Scientist: The target is a carrier domain-containing protein from Actinomycetes: MTTTTPLVEQLRALPRPERRSRVEELARTEFRTALLMSEDEDVPLDQNYFDLGLTSLRVTEIKQRLEAQLGCAIDTAVLFAVPTLGRLVEYLQNEILPKLTGEATAAQPKAASTVPAGRKALVTDLLNDLYKD

The starting nanobody, numbered sequentially along the chain, is: QVQLVESGGGLVQAGGSLRLSCAASGITLSSARNAWYRQDPGKQRALVARILLRSGTQYDDSVKGRFTISRDNAKNTVHLQMNSLKPEDTAVYYCNAADLEEQKSYWGQGTQVTVSS

Modelled complex:
């Protein structure tokens, strides 16, 4: 069950590509703030955020703030099983965002061989180029 | 009270080297995340190099291979070795220690680095 929030209203009014970018920036902003990083600083997507200095308490607080803004529950296992910003962004974009906007879940192979966006963000554009060739 | 004091800045010719030091008191640097930032006039502070809390380092792409961040736990100091300096490295450099448990970030007063062509 979801609750419509001001953020969800904004997401529904956006074109589809901008919805994904907005959700990514939402998560990035929460982590930047919690990590005491500057506003424009790039949070490493594939780095274990406990290595960056977060505690379990801070991650739980981030989860709660995201849930309040999105109006829906976030699976705790996503934040702790593979504790990277990239995994969380992928989950929000592919599992949560479609539920909030009524879109079908993005179709990607769910096999373990799929490269998570967070661990290979710098290489992702190069891999896409190679893959298409 | 926490105090971070930078030293080692100055004027150097392009291609030269400098070693910045940051001496800390009131905080144990090995218990905090340590970094060097730079600030250009009219801009926000930008990350140059960081020692991660558990392990590893981060560098801005423009300094990779030229700068090295390190920490001396016995002296409670963090350093930035700056090699192959370029005029675009000219900035005020700040030492940063972030205590993520207390959600407090500490800054030094900055040290000027000027690289002449």
């Amino acid at each position: 069950m979801t609750t419509t929030t001001p953020l969800v209203e904004q997401l529904r009014a956006l074109p589809r590509p901008e919805r994904r970018s907005r959700v990514e920036e939402l998560a990035r902003t929460e982590f930047r703030t919690a990590l005491l990083m500057s506003e424009d600083e790039d949070v490493p997507l594939d780095q274990n955020y406990f290595d960056l200095g977060l505690t379990s308490l801070r991650v739980t607080e981030i989860k709660q703030r995201l849930e309040a803004q999105l109006g829906c529950a976030i699976d705790t296992a996503v934040l702790f099983a593979v504790p990277t910003l990239g995994r969380l962004v992928e989950y929000l974009q592919n599992e949560i965002l479609p539920k909030l906007t009524g879109e079908a879940t993005a179709a990607q192979p769910k096999a373990a061989s799929t490269v998570p966006a967070g661990r290979k963000a710098l290489v992702t554009d190069l891999l896409n180029d190679l893959y298409k060739d | 009270q926490v105090q971070l004091v930078e030293s080692g800045g100055g004027l150097v010719q392009a291609g030269g080297s400098l070693r910045l030091s940051c001496a800390a008191s009131g905080i144990t640097l090995s218990s905090a995340r340590n970094a060097w930032y730079r600030q250009d006039p009219g801009k926000q502070r930008a990350l140059v190099a960081r020692i991660l809390l558990r392990s590893g380092t981060q560098y801005d792409d423009s300094v990779k291979g030229r700068f090295t961040i390190s920490r001396d736990n016995a002296k409670n100091t963090v350093h930035l070795q700056m090699n192959s300096l370029k005029p675009e490295d000219t900035a005020v450099y700040y030492c940063n220690a972030a205590d993520l448990e207390e959600q407090k970030s500490y800054w030094g007063q900055g040290t000027q680095v000027t690289v002449s062509s």

All structures and effects here are computed, with each outcome resting on a prediction model's rating of the interface rather than a measurement.

In the binder's CDR3, Lys104 only grazes target Leu36. Would mutating Lys104 to Gln improve on our reference, the starting design?

Colleague: No, it's predicted to be a lateral change. Gln also just grazes Leu36, so the charge probably contributes little.

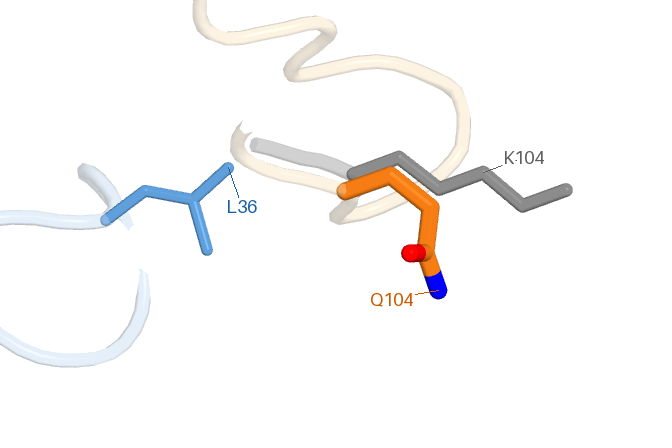
Lys104 to Gln beside target Leu36, with the old side chain gray, the new one orange and target residues blue. Each close-up shows one of several predicted models, with close polar atoms joined by dashes; the description keeps to bonds found in a majority of the models.

Scientist: How does Lys104 to Leu fare, with a hydrophobic side chain in that same spot?

Colleague: About equally, in the model. Leu makes no more contact with target Leu36, suggesting this position is too peripheral to benefit.

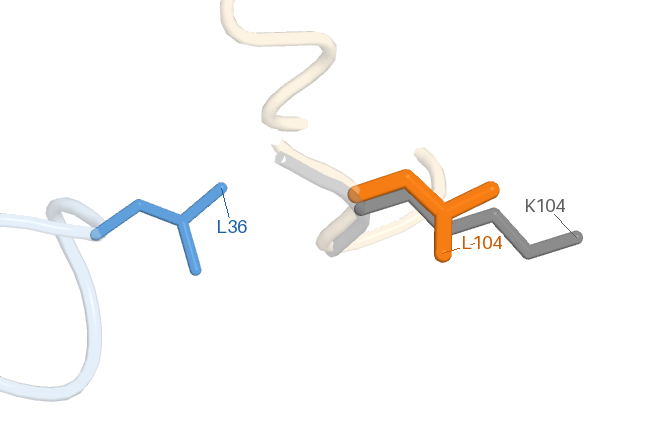
Lys104 to Leu beside target Leu36.

Scientist: Leu100 rests against target Leu35, Leu36 and Gly53, while Ser105 skims Leu36. Leu100 to Val with Ser105 to Thr: good idea or bad?

Colleague: Neither, really. Predicted binding holds steady. Val trades target Leu36 for Leu54, and Thr remains marginal. The contacts gained and lost may simply balance.

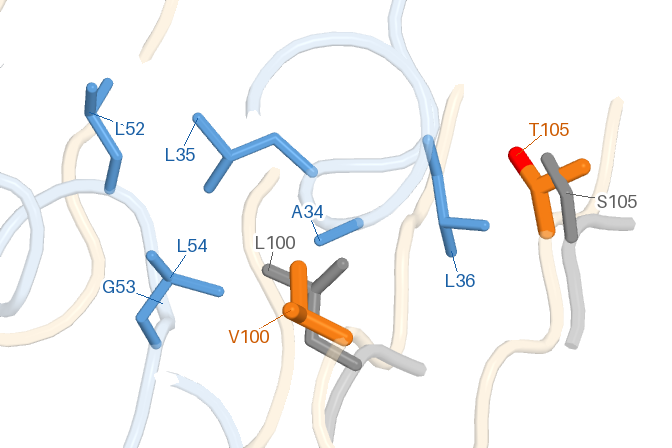
Leu100 to Val and Ser105 to Thr, with target Leu35, Leu36, Gly53 and Leu54.

Scientist: Arg50, in CDR2, forms a salt bridge with target Glu41. Would Arg50 to Asn be an improvement?

Colleague: No, the prediction is about level. Asn makes no lasting contact, and hydrogen bonds rearrange nearby, with binder Ser55 reaching target Gln47 and Asp51. The salt bridge appears dispensable.

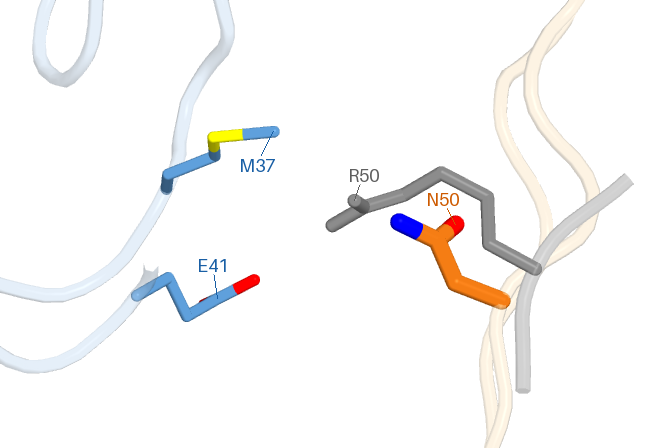
Arg50 to Asn near target Met37 and Glu41.

Scientist: Gln103 hydrogen-bonds to the backbone of target Ala34 and leans on Arg58. How does Gln103 to Glu compare?

Colleague: It's predicted to fare about equally. Glu forms a salt bridge with Arg58 but gives up the Ala34 bond, plausibly an even exchange.

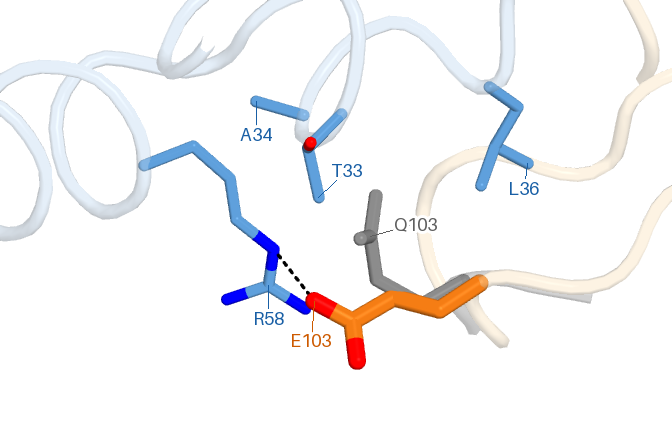
Gln103 to Glu near target Ala34 and Arg58.

Scientist: Glu101 bonds through its backbone to target Arg58. Is Glu101 to Ser a good idea?

Colleague: Neither good nor bad, as modelled binding stays put. Ser only brushes Arg58, so that bond seems to matter little. The starting design is still the reference.

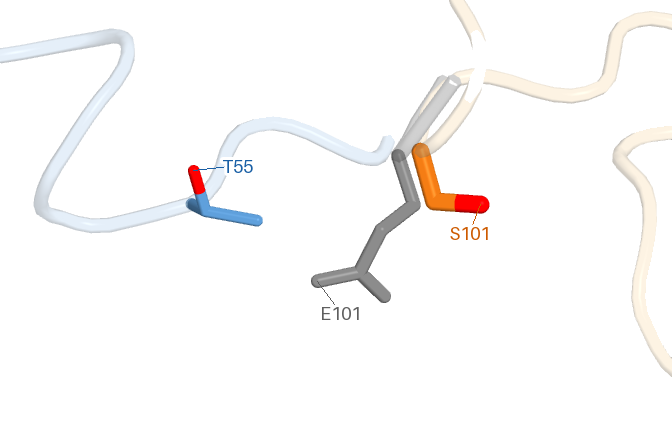
Glu101 to Ser near target Thr55.

Scientist: Arg33, in CDR1, hydrogen-bonds to the backbone of target Leu35 and Leu52. Binder Leu52 also touches target Leu52, and Leu100 and Ser105 lie by Leu36. Would Arg33 to Asn, Leu52 to Ile, Leu100 to Ala and Ser105 to Thr improve things?

Colleague: No, that's a predicted setback. Asn loses the Leu35 bond, and Ala touches only Leu35, while Ile and Thr keep their predecessors' contacts. Shortening the side chains at 33 and 100 may loosen the fit, though neither mutation is isolated.

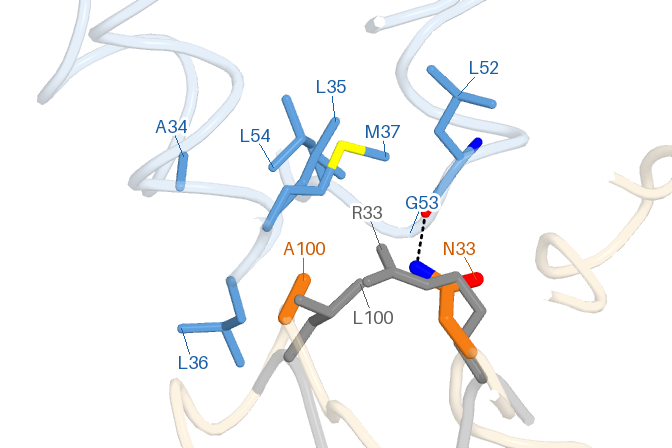
Leu100 to Ala and Arg33 to Asn, with target Leu35, Leu36, Leu52 and Gly53.

Scientist: Leu53 shares a backbone bond with target Asp51 and touches Gly53, and Ala98 sits against target Leu36. How does Leu53 to Glu with Ala98 to Val fare, adding Arg33 to Glu and Leu100 to Ile?

Colleague: Far worse in the prediction, with no reliable placement on the target. Glu at 33 cannot donate hydrogen bonds to backbone carbonyls as Arg can, and Glu at 53 may repel Asp51. Any of the four could contribute.

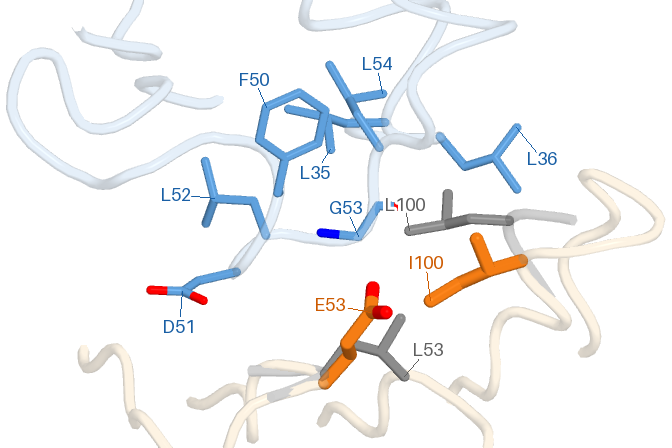
Leu100 to Ile and Leu53 to Glu, laid onto the reference pose near target Leu35, Leu36, Asp51 and Gly53.

Scientist: Take Leu100 again, against target Leu35, Leu36 and Gly53, and Ser105, at the edge of Leu36. Leu100 to Tyr with Ser105 to Gln: good or bad?

Colleague: Good, predicted affinity rises, and this becomes the reference. Tyr keeps those contacts and adds a hydrogen bond to Leu35's backbone, while Gln settles against Leu36. Binder Arg33 shifts a bond from target Leu52 to Leu36. Fuller coverage of this leucine patch probably helps, but the two mutations share the credit.

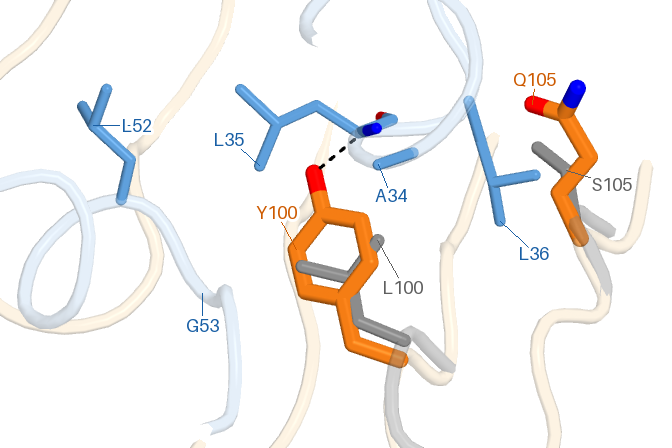
Leu100 to Tyr and Ser105 to Gln, with target Leu35, Leu36 and Gly53.

Scientist: With Tyr100 bonded to target Leu35 and covering Leu36 and Gly53, would Tyr100 to Trp be an improvement?

Colleague: No, a large predicted setback, and the model finds no convincing binding arrangement. Trp lacks the hydroxyl, but so does the tolerated Leu, so excess bulk is the likelier cause.

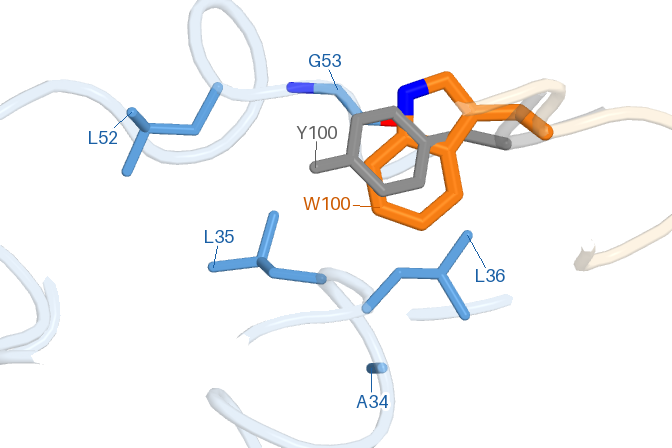
Tyr100 to Trp near target Leu35, Leu36 and Gly53.

Scientist: Arg50 now touches target Met37 as well as pairing with Glu41. How does Arg50 to Trp fare?

Colleague: Better, by prediction, so Trp50 joins the reference. Its ring lies against Met37 and Glu41, and its broad surface may more than repay the lost salt bridge. Binder Ser55 also gains a hydrogen bond to target Gln47, and Gln105 one to Leu36's backbone.

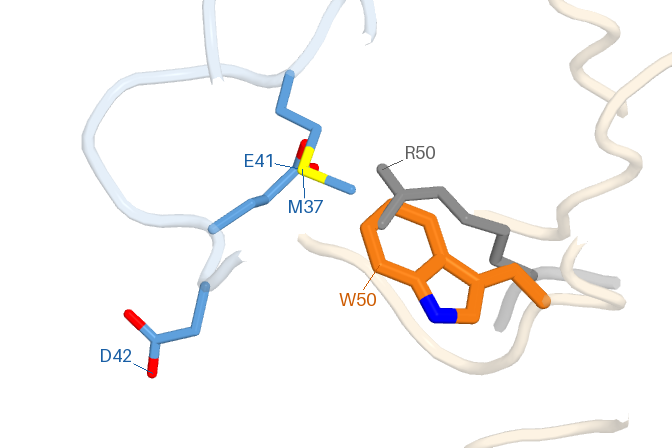
Arg50 to Trp beside target Met37, Glu41 and Asp42.

Scientist: Arg54 holds target Asp51 by a salt bridge and backbone bonding, and also bonds to Phe50. Ser55 bonds to target Gln47, binder Gln58 skims Pro44 and Gln47, and Tyr100 covers Leu35 and Leu36. Good idea or bad: Arg54 to Lys, Ser55 to Gly, Gln58 to Asp and Tyr100 to Val?

Colleague: Bad, predicted binding drops. Lys keeps only the salt bridge, Gly and Asp make no stable contact, and Val loses the Leu35 bond and the Leu36 contact. These losses probably add up.

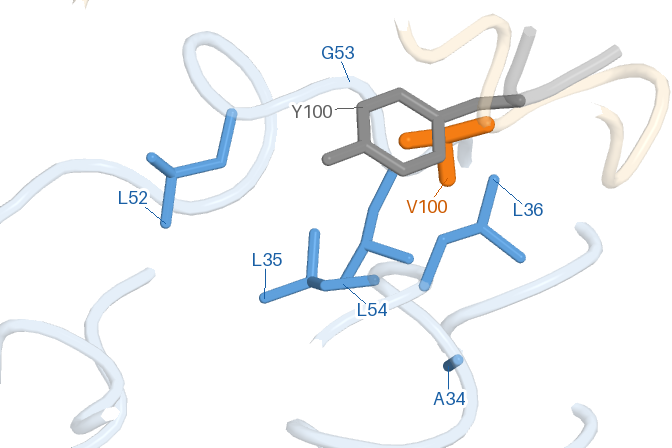
Tyr100 to Val, with target Leu35, Leu36, Gly53 and Leu54.

Scientist: Leu53 touches target Gly53, Ser55 bonds to Gln47, and Ala98 and Gln105 both meet Leu36. Would Leu53 to Tyr, Ser55 to Tyr, Ala98 to Glu and Gln105 to Ile improve on the reference?

Colleague: No, it's a severe setback in the model, which cannot dock the mutant with confidence. A charge beside hydrophobic Leu36 or crowding from the rings could be responsible, but there are no contacts to settle it.

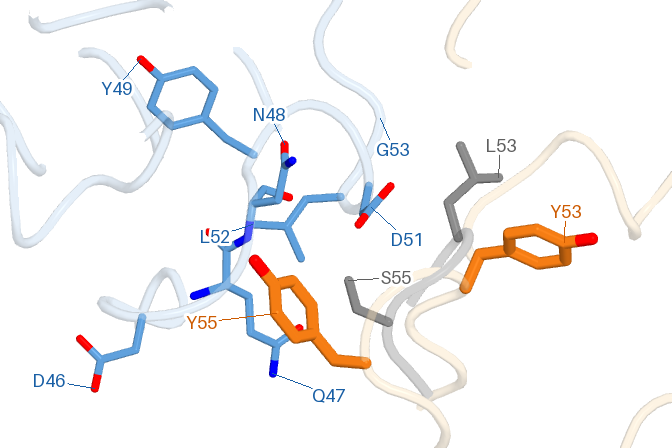
Ser55 to Tyr and Leu53 to Tyr, laid onto the reference pose near target Gln47, Asp51 and Gly53.

Scientist: Trp50 lies against target Met37 and Glu41, binder Leu52 touches target Leu52, Arg54 holds Asp51, and Gly56 has no regular partner. How does Trp50 to Arg, Leu52 to Trp, Arg54 to Asn and Gly56 to Phe fare?

Colleague: It's predicted to fare better, and all four mutations enter the reference. Trp52 spans target Leu35, Met37, Pro44 and Leu52, and Phe56 lies against Pro44 and Gln47. Asn54 keeps the backbone bond to Asp51 and adds a bond to Gln47, while Arg50 regains the Glu41 salt bridge. The rings plausibly help by covering nonpolar surface, though their share can't be separated.

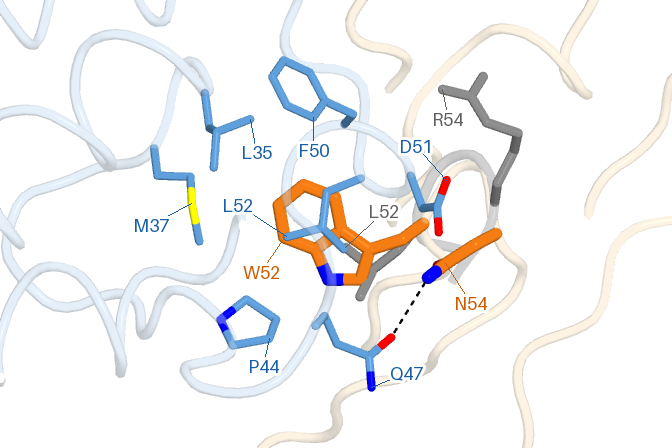
Arg54 to Asn and Leu52 to Trp, with target Leu35, Met37, Pro44, Gln47, Asp51 and Leu52.

Scientist: Leu53 now touches target Leu52 and Gly53, and Asn54 bonds to Gln47 and Asp51. Is Leu53 to Ile with Asn54 to Pro a good idea?

Colleague: No, predicted binding falls sharply. Pro loses both bonds, Ile shifts its contact to Gly53 alone, and binder Phe56 and Gln58 leave target Pro44. Proline has no backbone NH to donate and may distort the loop, although Ile could contribute too.

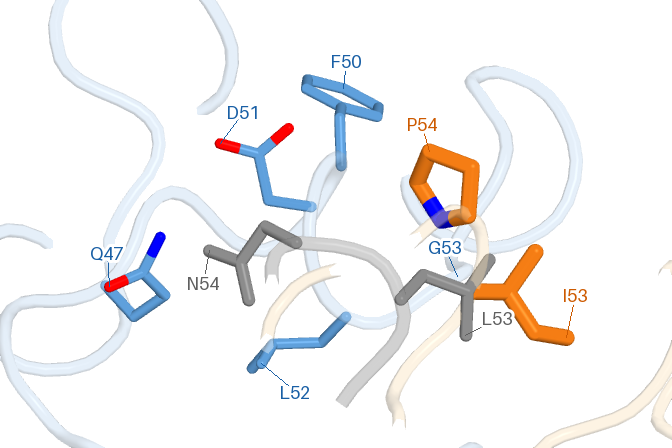
Leu53 to Ile and Asn54 to Pro, with target Gln47, Asp51, Leu52 and Gly53.

Scientist: Leu53 has those same partners, and Glu101 only skirts target Thr55 and Arg58. Would Leu53 to Met with Glu101 to Asn improve the reference?

Colleague: No, the model calls it a sideways move. Met keeps the contact with target Gly53, and Asn just brushes Thr55. A flexible hydrophobic chain seems an adequate substitute at 53.

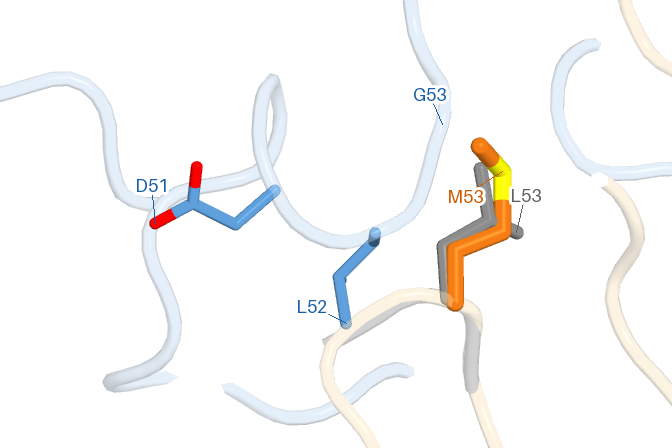
Leu53 to Met beside target Asp51, Leu52 and Gly53.

Scientist: Arg33 bonds to the backbone of target Leu35 and Leu36, which Tyr100 covers. Leu53 meets target Leu52 and Gly53, and Phe56 meets Pro44 and Gln47. How does Arg33 to Lys, Leu53 to Ile, Phe56 to Ser and Tyr100 to Arg fare?

Colleague: Far worse, as computed. Lys loses the Leu36 bond, Ile loses target Leu52, and Ser bonds to Gln47 but abandons Pro44. Arg100 leaves Leu35 and Leu36, touching Gly53 and Thr55. Uncovering both nonpolar patches is a likely cost, with no single mutation clearly to blame.

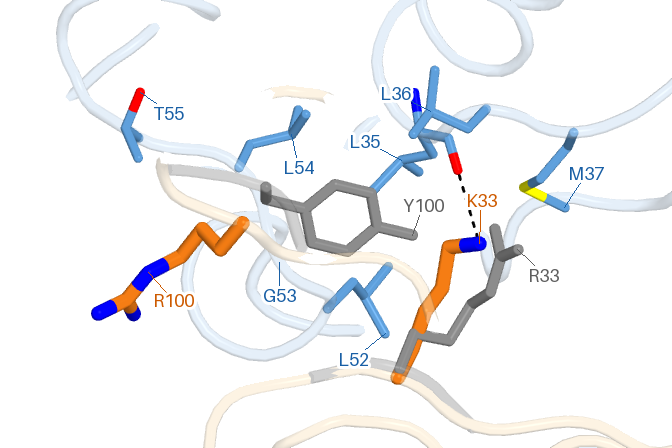
Tyr100 to Arg and Arg33 to Lys, with the old binder laid onto the new pose near target Leu35, Leu36, Gly53 and Thr55.

Scientist: Gln103 bonds to target Ala34 and Arg58 and touches Leu36. Gln103 to Tyr: good idea or bad?

Colleague: Neither, as expected binding is about unchanged. Tyr bonds to the backbone of target Thr33 instead and lies against Ala34, Leu36 and Arg58. As with Glu, one set of contacts seems to replace another, and the reference keeps Gln.

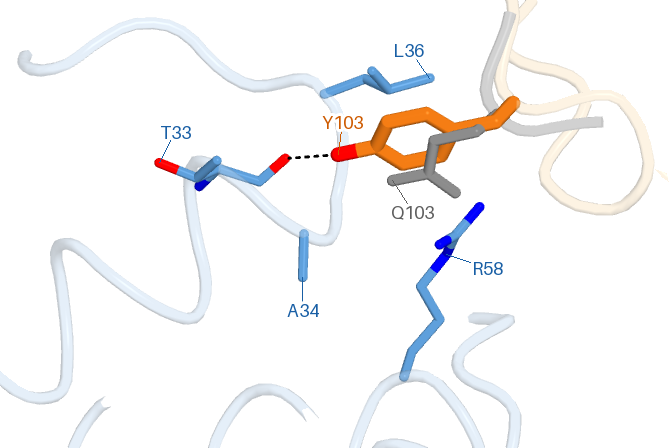
Gln103 to Tyr, with target Thr33, Ala34, Leu36 and Arg58.

Scientist: Which design comes out best overall?

Colleague: The current reference, which is predicted to be far better than the start and has a confidently modelled interface. It carries Leu52 to Trp, Arg54 to Asn, Gly56 to Phe, Leu100 to Tyr and Ser105 to Gln, with position 50 back to Arg: QVQLVESGGGLVQAGGSLRLSCAASGITLSSARNAWYRQDPGKQRALVARIWLNSFTQYDDSVKGRFTISRDNAKNTVHLQMNSLKPEDTAVYYCNAADYEEQKQYWGQGTQVTVSS

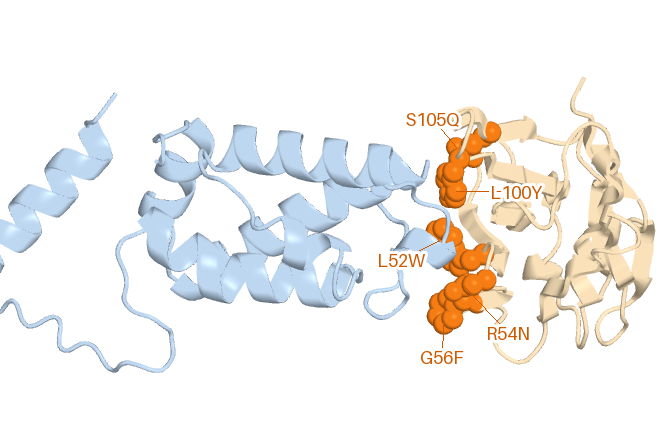
The whole final complex, with the target pale blue, the binder pale orange and side chains that differ from the start as orange spheres.

Scientist: So what does this target want from a binder?

Colleague: The predictions favor covering its nonpolar patches while hydrogen-bonding to its exposed backbone. Around target Leu35 and Leu36, that means Tyr at binder position 100, Gln at 105 and the long donor Arg at 33. Around target Met37, Pro44 and Leu52, it means aromatic rings at 52 and 56. Position 54 suits a residue that can bond to target Asp51's backbone, and 53 suits Leu or Met. Binder Tyr37 and Arg50 engage target Glu41, though the salt bridge looks optional. Positions 101, 103 and 104 accept the substitutions tried without predicted gain.

The clearest thing to avoid is Trp at 100. The predictions also disfavor mutants that replace Arg33, enlarge Ala98, or put Pro at 54 or Arg at 100, but those mutations always come with others, so their individual costs remain uncertain.